Student: The target is a formate dehydrogenase from Gammaproteobacteria, possibly just one domain: MKVSESSVEHLVKMANQIVANVPAITPEARIENAAAHMKRFWTPVMTAKLKEHASHGAGELSPEAVRAVGLV
The starting antibody Fv is: VH: EVQLQQSGAELVKPGASVKLSCKASGYNSIFQIIHWVKQRPGRGLEWIGRIHLDEGYTKYNEKFKSKATLTVDKPSSTAYMQLSSLTSEDSAVYYCARELVLLAESTYYWGQGTTLTVSS VL: QAVVTQESALTTSPGETVTLTCRSSTGAVTTSNYANWVQEKPDHLFTGLIGGTSNRTPGVPARFSGSLIGNKAALTITGAQTEDEAIYFCALYISDDEVFGGGTKLTVL

Modelled complex:
């Protein structure tokens, strides 16, 4: 599967899963670690697509995922 | 499931180019990143760069930008590293290491290495 | 330019717990440095042990664990065995690069 060509729906699911699964002691650390994950492992096309989606209403992004995307 | 098959040993002359390969199994993860690493005796490990198998997106260690070119053949899940303008300093064992990224977890599998000897 | 520093050599005995450390010249090591540990045995046999600070690669013995201790990444071998005699490298993600430490030669006597 080509991750960079994924629908924005798929990127939303991935972001929510990352936030739910990153190891962290506090909610703030979880958000920061999720953002770091996307910065390290997502390609520029993926991050741009998800940030564009979030700027027009977060849709199905969890509150923590919205905050994480804001830090990418 | 997790296989990295590297190409065989190379003996080449200074000034030539060589293309090393690293074939990964094409199933199991949304993200597969191939790192390339150089090892010379007594000099530890040097990170050359990484490439995303699915997209071909690359990042290079600045030291190697003019020496190495990383590419992928997506249908075969094969990463390539071309080394140009070879000198004796390029004689080393070159590894690929597969980083599997799944649900915020990262694990590594290393290839068997390819020995490159640059000799006149 | 970032430097990653490891102990050059450590000696332990079978059954003992030993901890190897990995320090960054740029500051405290955090989970955002994605510390990973690789074991090198004779004939250039490389085995990935830990990725993402603490994620053990499948098939790696449970006696190997990764963590953050005192601003450093750490690899702990709980109950060292003679076959653990090897060189251990860490790598840290720093400024979008991977930076390897110099390696720790672990002797098990």
């Amino acid at each position: 599967m080509k991750v960079s060509e994924s629908s924005v729906e798929h990127l939303v699911k991935m972001a929510n899963q990352i936030v739910a699964n990153v190891p962290a002691i506090t909610p703030e650390a979880r958000i920061e670690n999720a953002a770091a994950h996307m910065k390290r492992f997502w390609t520029p096309v993926m991050t741009a697509k998800l940030k564009e989606h979030a700027s027009h209403g977060a849709g199905e992004l969890s509150p923590e995922a919205v905050r994480a995307v804001g830090l990418v | 499931e997790v296989q990295l098959q590297q190409s065989g040993a190379e003996l080449v002359k200074p000034g030539a180019s060589v293309k090393l390969s690293c074939k990964a199994s094409g199933y199991n993860s949304i993200f597969q990143i191939i790192h390339w690493v150089k090892q010379r005796p007594g000099r530890g490990l040097e990170w050359i760069g990484r490439i995303h198998l699915d997209e071909g997106y690359t990042k290079y260690n600045e030291k190697f930008k003019s020496k190495a070119t990383l590419t992928v053949d997506k249908p075969s899940s094969t990463a390539y590293m071309q080394l140009s303008s070879l000198t004796s300093e390029d004689s080393a064992v070159y590894y690929c290491a597969r980083e599997l990224v799944l649900l915020a977890e990262s694990t590594y599998y290393w290839g068997q290495g390819t020995t490159l000897t640059v000799s006149s | 330019q970032a430097v990653v520093t490891q102990e050059s050599a450590l000696t332990t005995s079978p059954g003992e717990t030993v901890t190897l450390t990995c320090r960054s010249s740029t500051g405290a090591v955090t989970t955002s440095n994605y510390a990973n540990w690789v074991q090198e045995k004779p004939d250039h046999l490389f085995t990935g042990l830990i990725g993402g600070t603490s994620n053990r690669t499948p098939g790696v013995p449970a006696r190997f664990s990764g963590s953050l201790i005192g601003n450093k990444a750490a690899l702990t071998i709980t109950g060292a065995q003679t076959e653990d005699e090897a060189i251990y490298f860490c790598a840290l993600y720093i400024s979008d690069d991977e930076v390897f430490g110099g390696g720790t030669k672990l002797t098990v006597l």
Where do they meet?

Tutor: On a mostly helical patch including target Met14, Asn21, His37, Arg40 and Phe41, plus loop residue Thr43. All structures and binding effects here are predictions, not experimental findings. Numbering is sequential along each chain. I label antibody residues heavy or light; unlabelled contacts are the target's. The parent is the best design so far.

Student: What about heavy Tyr57→Phe + heavy Val101→Ala + light Ser32→Tyr + light Tyr34→Glu?

Tutor: Heavy Tyr57 lies against Thr43 and Pro44, and heavy Val101 against Phe41. Light Ser32 grazes Ala36; light Tyr34 touches Arg40 and Phe41 and hydrogen-bonds to His37's backbone. By the model, this mutant is much less likely to bind. No reliable pose emerges, and no single mutation can be blamed.

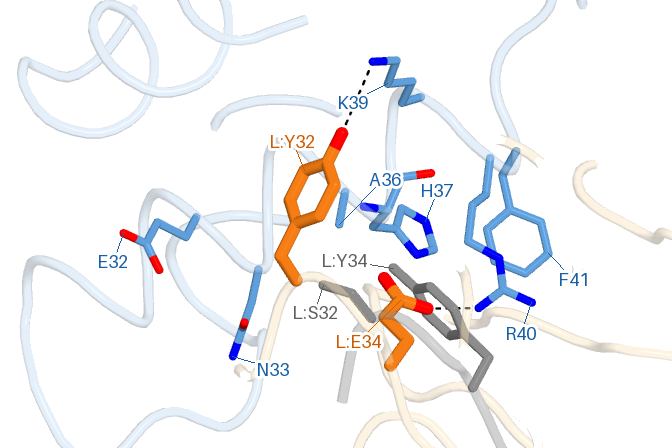
Light Tyr34→Glu and Ser32→Tyr near target Ala36, His37, Arg40 and Phe41, with old side chains gray, new ones orange and target residues blue. Each close-up shows one of several predicted models, with close polar atoms joined by dashes; the text follows the consensus of the predictions, so the two can differ.

Student: And heavy His52→Val + heavy Val101→Trp? The old residues touch Thr43 and Phe41, respectively.

Tutor: Binding becomes far less likely in the model, which finds no dependable pose. Tryptophan may crowd Phe41, though either mutation could be responsible.

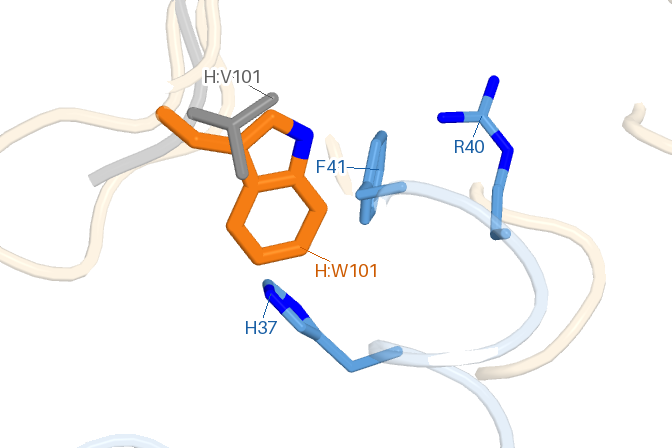
Heavy Val101→Trp, laid onto the parent's pose, near target His37, Arg40 and Phe41.

Student: Light Tyr34→His changes the ring beside Arg40, Phe41 and His37. What happens?

Tutor: The predicted chance of binding hardly moves, so the parent stays. Histidine keeps Arg40, loses Phe41, and meets Ala36, hydrogen-bonding to that backbone instead. Another polar ring can apparently substitute.

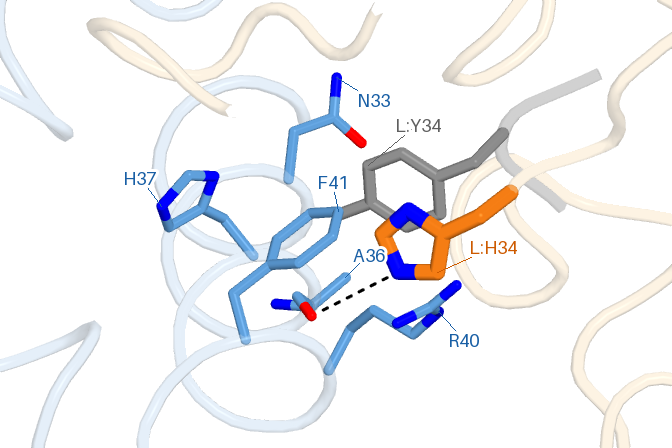
Light Tyr34→His near target Ala36, His37, Arg40 and Phe41.

Student: What about heavy Val101→Arg alone, at the Phe41 contact?

Tutor: The model rates it much less likely to bind and cannot place it confidently. A long, positive side chain probably suits neither the nonpolar ring nor nearby Arg40.

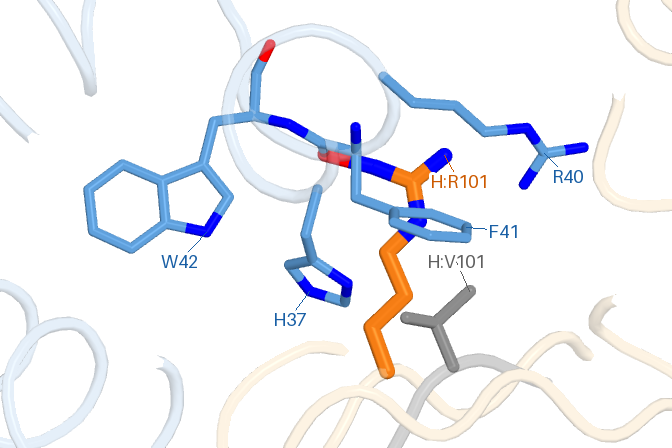
Heavy Val101→Arg near target Arg40, Phe41 and Trp42.

Student: Heavy Glu55→Asn + heavy Ala104→Asn?

Tutor: The glutamate touches Ser4 and hydrogen-bonds to Thr43; the alanine meets Asn21 and Val22. Binding is predicted to be less likely, with an uncertain pose. Losing the charge or putting an amide beside Val22 might explain it.

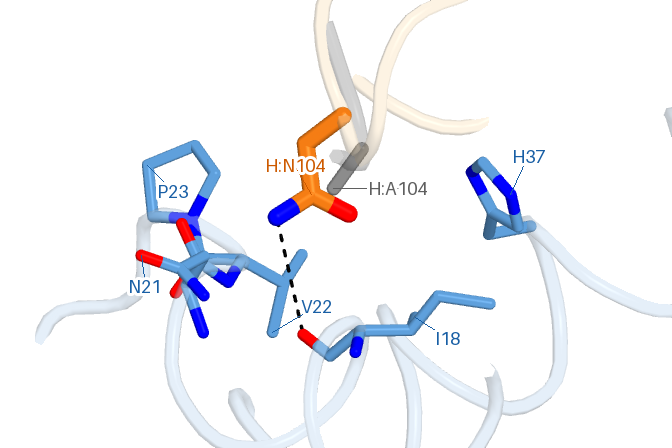
Heavy Ala104→Asn near target Ile18, Asn21, Val22 and His37.

Student: Light Tyr93 rests against Arg40. What does light Tyr93→Asp do?

Tutor: It makes binding less likely, by the model, and leaves no convincing pose. Despite aspartate's complementary charge, the ring's broad surface may serve arginine better here.

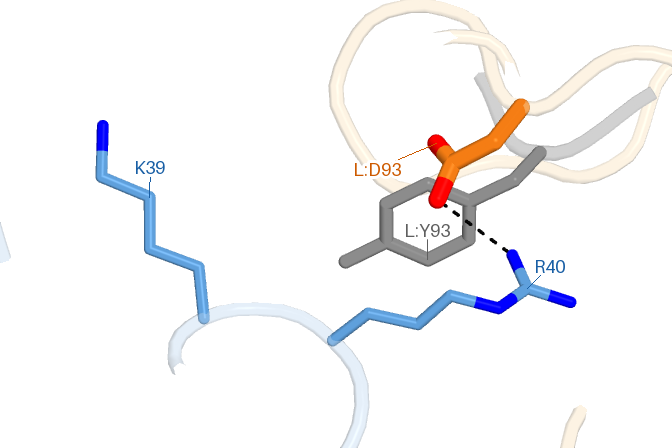
Light Tyr93→Asp near target Lys39 and Arg40.

Student: And heavy Tyr57→Phe + heavy Tyr108→Phe + light Thr31→Leu + light Tyr93→Ser?

Tutor: Besides the Thr43 and Pro44 contacts of heavy Tyr57 and the Arg40 contact of light Tyr93, heavy Tyr108 brushes Arg40 and light Thr31 brushes Asn33. This mutant comes out less likely to bind, its placement unresolved. Removing the light Tyr93 ring is again a suspect.

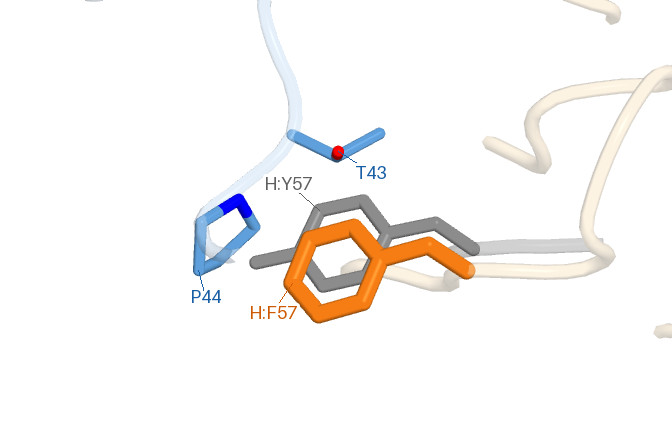
Heavy Tyr57→Phe near target Thr43 and Pro44.

Student: Suppose heavy Tyr57→Gly removes the side chain at Thr43 and Pro44?

Tutor: The modelled likelihood of binding falls, with no trustworthy pose. Aromatic rings pack well against proline, and glycine probably leaves that surface uncovered.

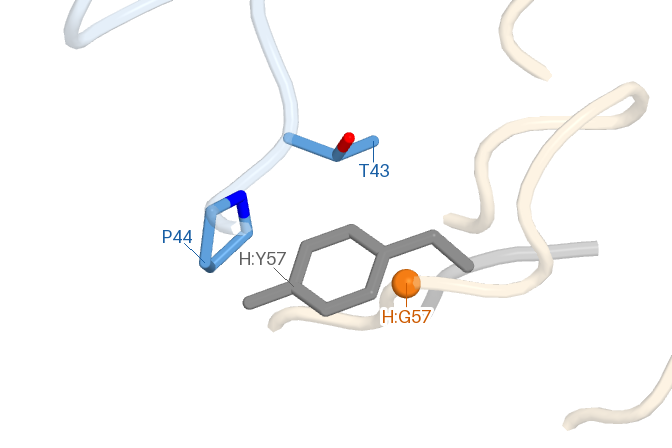
Heavy Tyr57→Gly near target Thr43 and Pro44.

Student: Heavy Glu55→Gly + heavy Tyr57→Met? Both old residues touch Thr43.

Tutor: The pair is far less likely to bind, by the model, and has no settled pose. Losing a hydrogen bond and a ring together may undermine the hold on this loop.

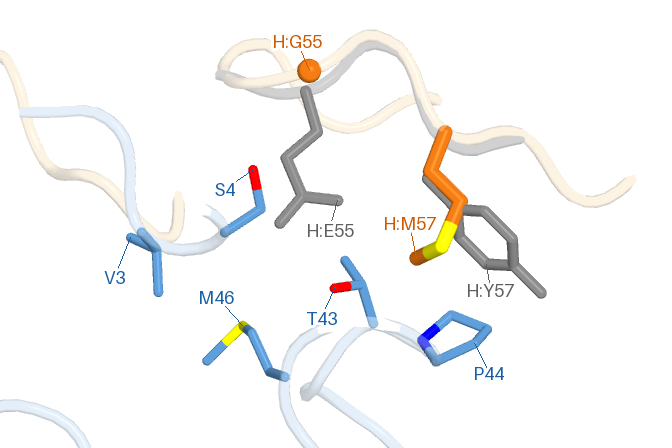
Heavy Glu55→Gly and Tyr57→Met, laid onto the parent's pose, near target Ser4, Thr43 and Pro44.

Student: What about heavy Ala104→Leu, beside Asn21 and Val22?

Tutor: The model finds it more likely to bind, and it becomes the parent. Leucine keeps both contacts and also reaches Ile18 and His37, plausibly filling a partly nonpolar space that alanine leaves open.

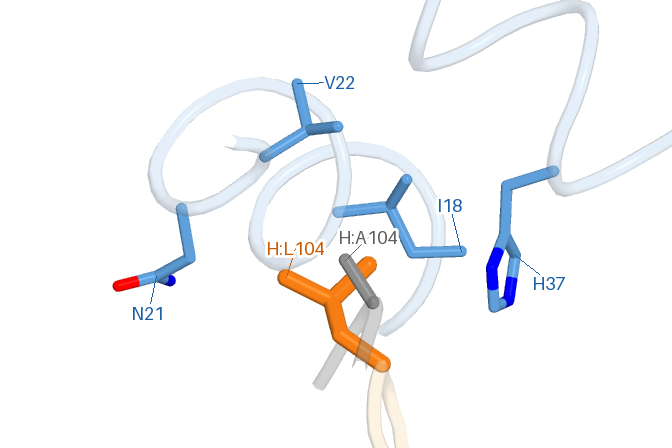
Heavy Ala104→Leu near target Ile18, Asn21, Val22 and His37.

Student: Heavy His52→Gln + heavy Asp54→Ser?

Tutor: The histidine touches Thr43; the aspartate touches Lys2 and hydrogen-bonds to Val3's backbone. Predicted binding becomes less likely. Glutamine keeps Thr43 and heavy Ile33 gains packing on Phe41, but serine only skims Val3. The lost hold on the target's N-terminus may be the cost.

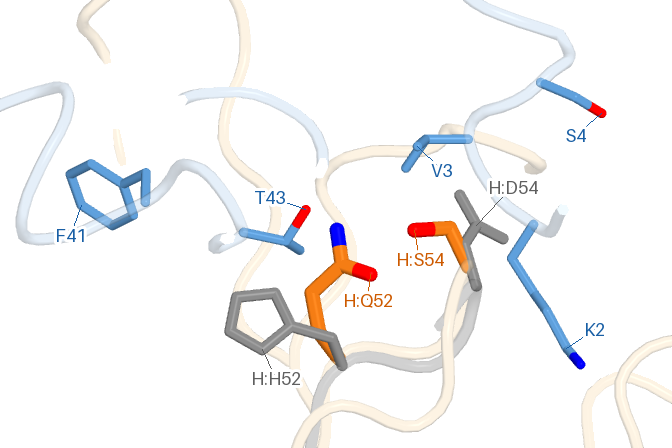
Heavy Asp54→Ser and His52→Gln near target Lys2, Val3 and Thr43.

Student: And heavy Ile30→Val + heavy Tyr57→Trp + heavy Glu99→His + heavy Leu103→Phe?

Tutor: In that order, the old residues touch Val3 and Met14, cover Thr43 and Pro44, form a salt bridge with Arg40, and meet Gln17 with a backbone hydrogen bond to His37. The model judges this mutant much less likely to bind and gives no firm pose. Removing the acid is one possible cause.

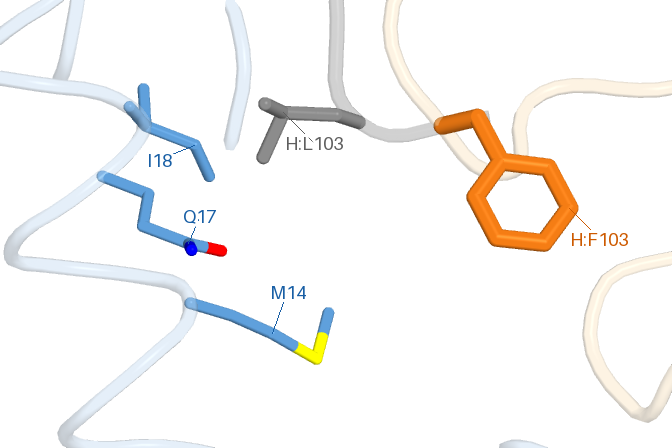
Heavy Leu103→Phe, laid onto the parent's pose, near target Met14, Gln17 and Ile18.

Student: Heavy Ile33→Tyr + heavy Glu55→Asp?

Tutor: The isoleucine grazes Arg40 and Phe41; the glutamate now touches Ser4, Thr43 and Val45, hydrogen-bonding to Thr43. Binding is more likely, by the model, so both mutations carry forward. Tyrosine packs against Phe41 and hydrogen-bonds to its backbone, while aspartate retains only Thr43, hydrogen bond included. Heavy Ser106 gains Phe41, and heavy Ile30 loses Met14. A fuller grip on Phe41 may help, though neither mutation is isolated.

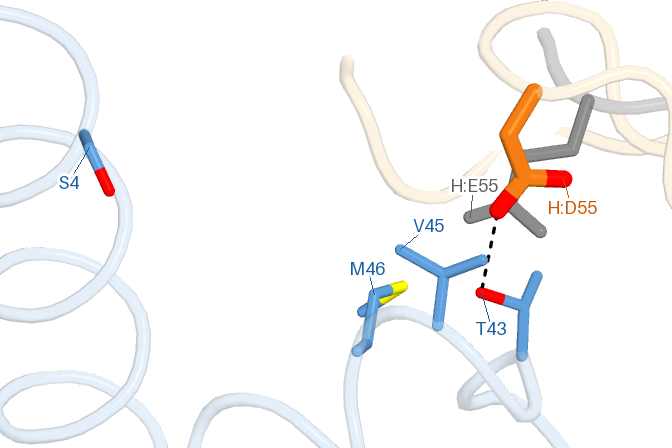
Heavy Glu55→Asp near target Ser4, Thr43 and Val45.

Student: What about heavy Ile30→Leu + heavy Phe31→Ala + heavy Asp55→Asn + light Tyr34→Phe?

Tutor: Heavy Ile30 now touches His10, heavy Phe31 covers Met14, Trp42 and Met46, and heavy Asp55 bonds to Thr43. Light Tyr34 hydrogen-bonds to the backbone of Ala36 and His37. The prediction is a mutant less likely to bind. Leucine shifts to Ser6 and Met14, and asparagine keeps the Thr43 bond. Alanine, however, abandons the nonpolar cluster, and phenylalanine packs without those backbone bonds; either loss could matter.

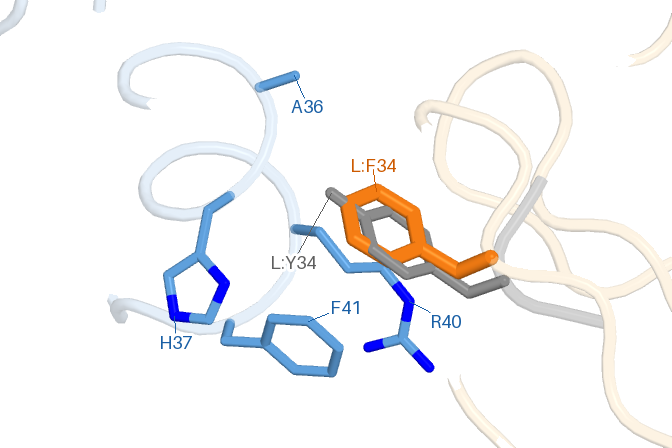
Light Tyr34→Phe near target Ala36, His37, Arg40 and Phe41.

Student: Heavy Ile30→Thr + heavy Phe31→Ile + heavy Ile34→Met + heavy Thr107→His?

Tutor: The first two sit at His10 and that nonpolar cluster; the others make no lasting target contact. The model makes this combination more likely to bind, and it becomes the parent. Threonine hydrogen-bonds to His10 and touches Met14, while the new isoleucine meets Met14, Phe41 and Met46. A polar bond beside preserved nonpolar packing may be the gain. Heavy Met34 and His107 still lack steady contacts, so their role is unclear.

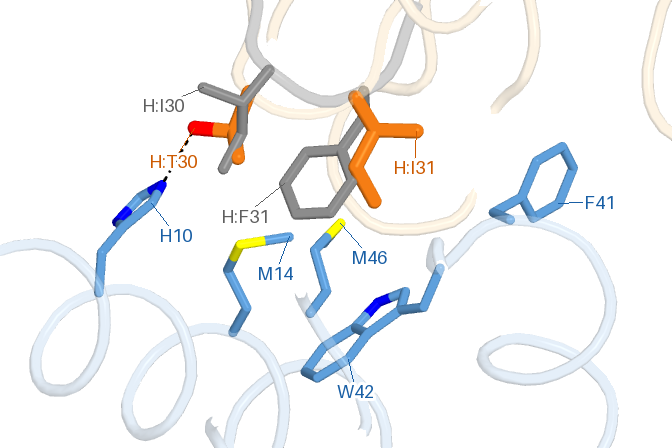
Heavy Phe31→Ile and Ile30→Thr near target His10, Met14, Phe41 and Met46.

Student: And heavy His52→Gln + heavy Ser106→Ile + light Tyr93→Ile + light Glu98→Trp?

Tutor: Heavy His52 touches Thr43 and heavy Ser106 brushes Phe41. Light Tyr93 and Glu98 meet Arg40, the latter through a salt bridge. By the model, binding is less likely. Glutamine keeps Thr43, and the isoleucines pack against Phe41 and Arg40. Other packing shifts both ways, but tryptophan makes no stable contact and heavy Glu99 also loses its salt bridge. Leaving Arg40 without its acids probably hurts.

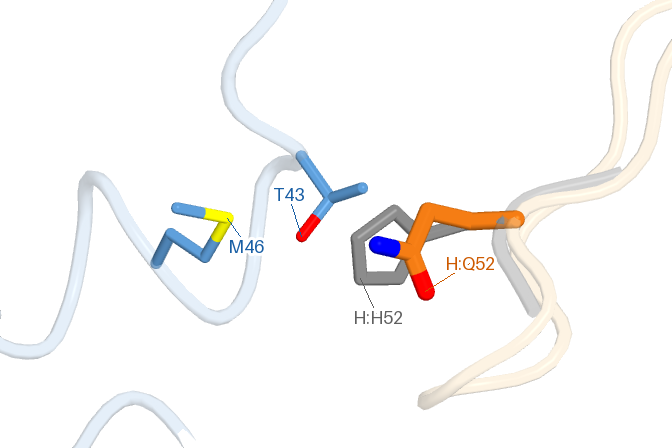
Heavy His52→Gln near target Thr43 and Met46.

Student: Which design comes out best?

Tutor: It carries heavy Ile30→Thr + Phe31→Ile + Ile33→Tyr + Ile34→Met + Glu55→Asp + Ala104→Leu + Thr107→His, with the light chain unchanged. The model places it confidently and finds it far more likely to bind than the start: VH: EVQLQQSGAELVKPGASVKLSCKASGYNSTIQYMHWVKQRPGRGLEWIGRIHLDDGYTKYNEKFKSKATLTVDKPSSTAYMQLSSLTSEDSAVYYCARELVLLLESHYYWGQGTTLTVSS VL: QAVVTQESALTTSPGETVTLTCRSSTGAVTTSNYANWVQEKPDHLFTGLIGGTSNRTPGVPARFSGSLIGNKAALTITGAQTEDEAIYFCALYISDDEVFGGGTKLTVL

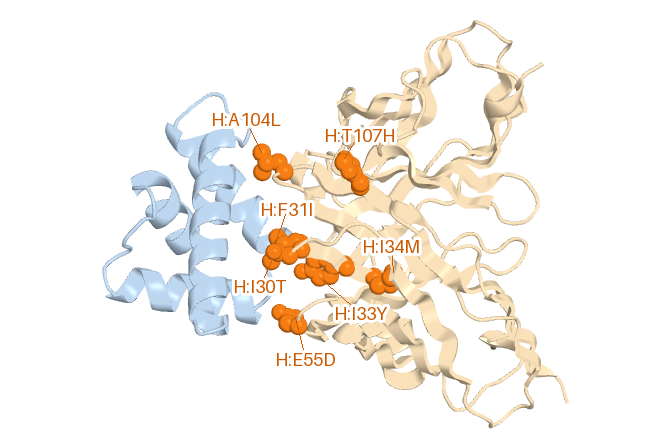
The whole final complex, with the target pale blue, the antibody pale orange and side chains that differ from the start as orange spheres.

Student: So what does this target want?

Tutor: The predictions favor surrounding Arg40 with acids at heavy 99 and light 98, tyrosine at light 93, and a polar ring at light 34. Phe41 suits compact, nonpolar heavy Val101, with heavy Tyr33 reaching its backbone. Thr43 and Pro44 suit heavy Tyr57 and a hydrogen-bonding partner such as heavy Asp55. Heavy Leu104 fills the space by Ile18 and Val22, beside heavy Leu103. Heavy 31 seems to need nonpolar bulk near Met14 and Met46, with heavy Thr30 bonding to His10.

The predictions argue against arginine at heavy 101, glycine at heavy 57 and aspartate at light 93. More tentatively, since the evidence comes from combined mutations, avoid removing Arg40's acidic partners or shrinking heavy 31 to alanine.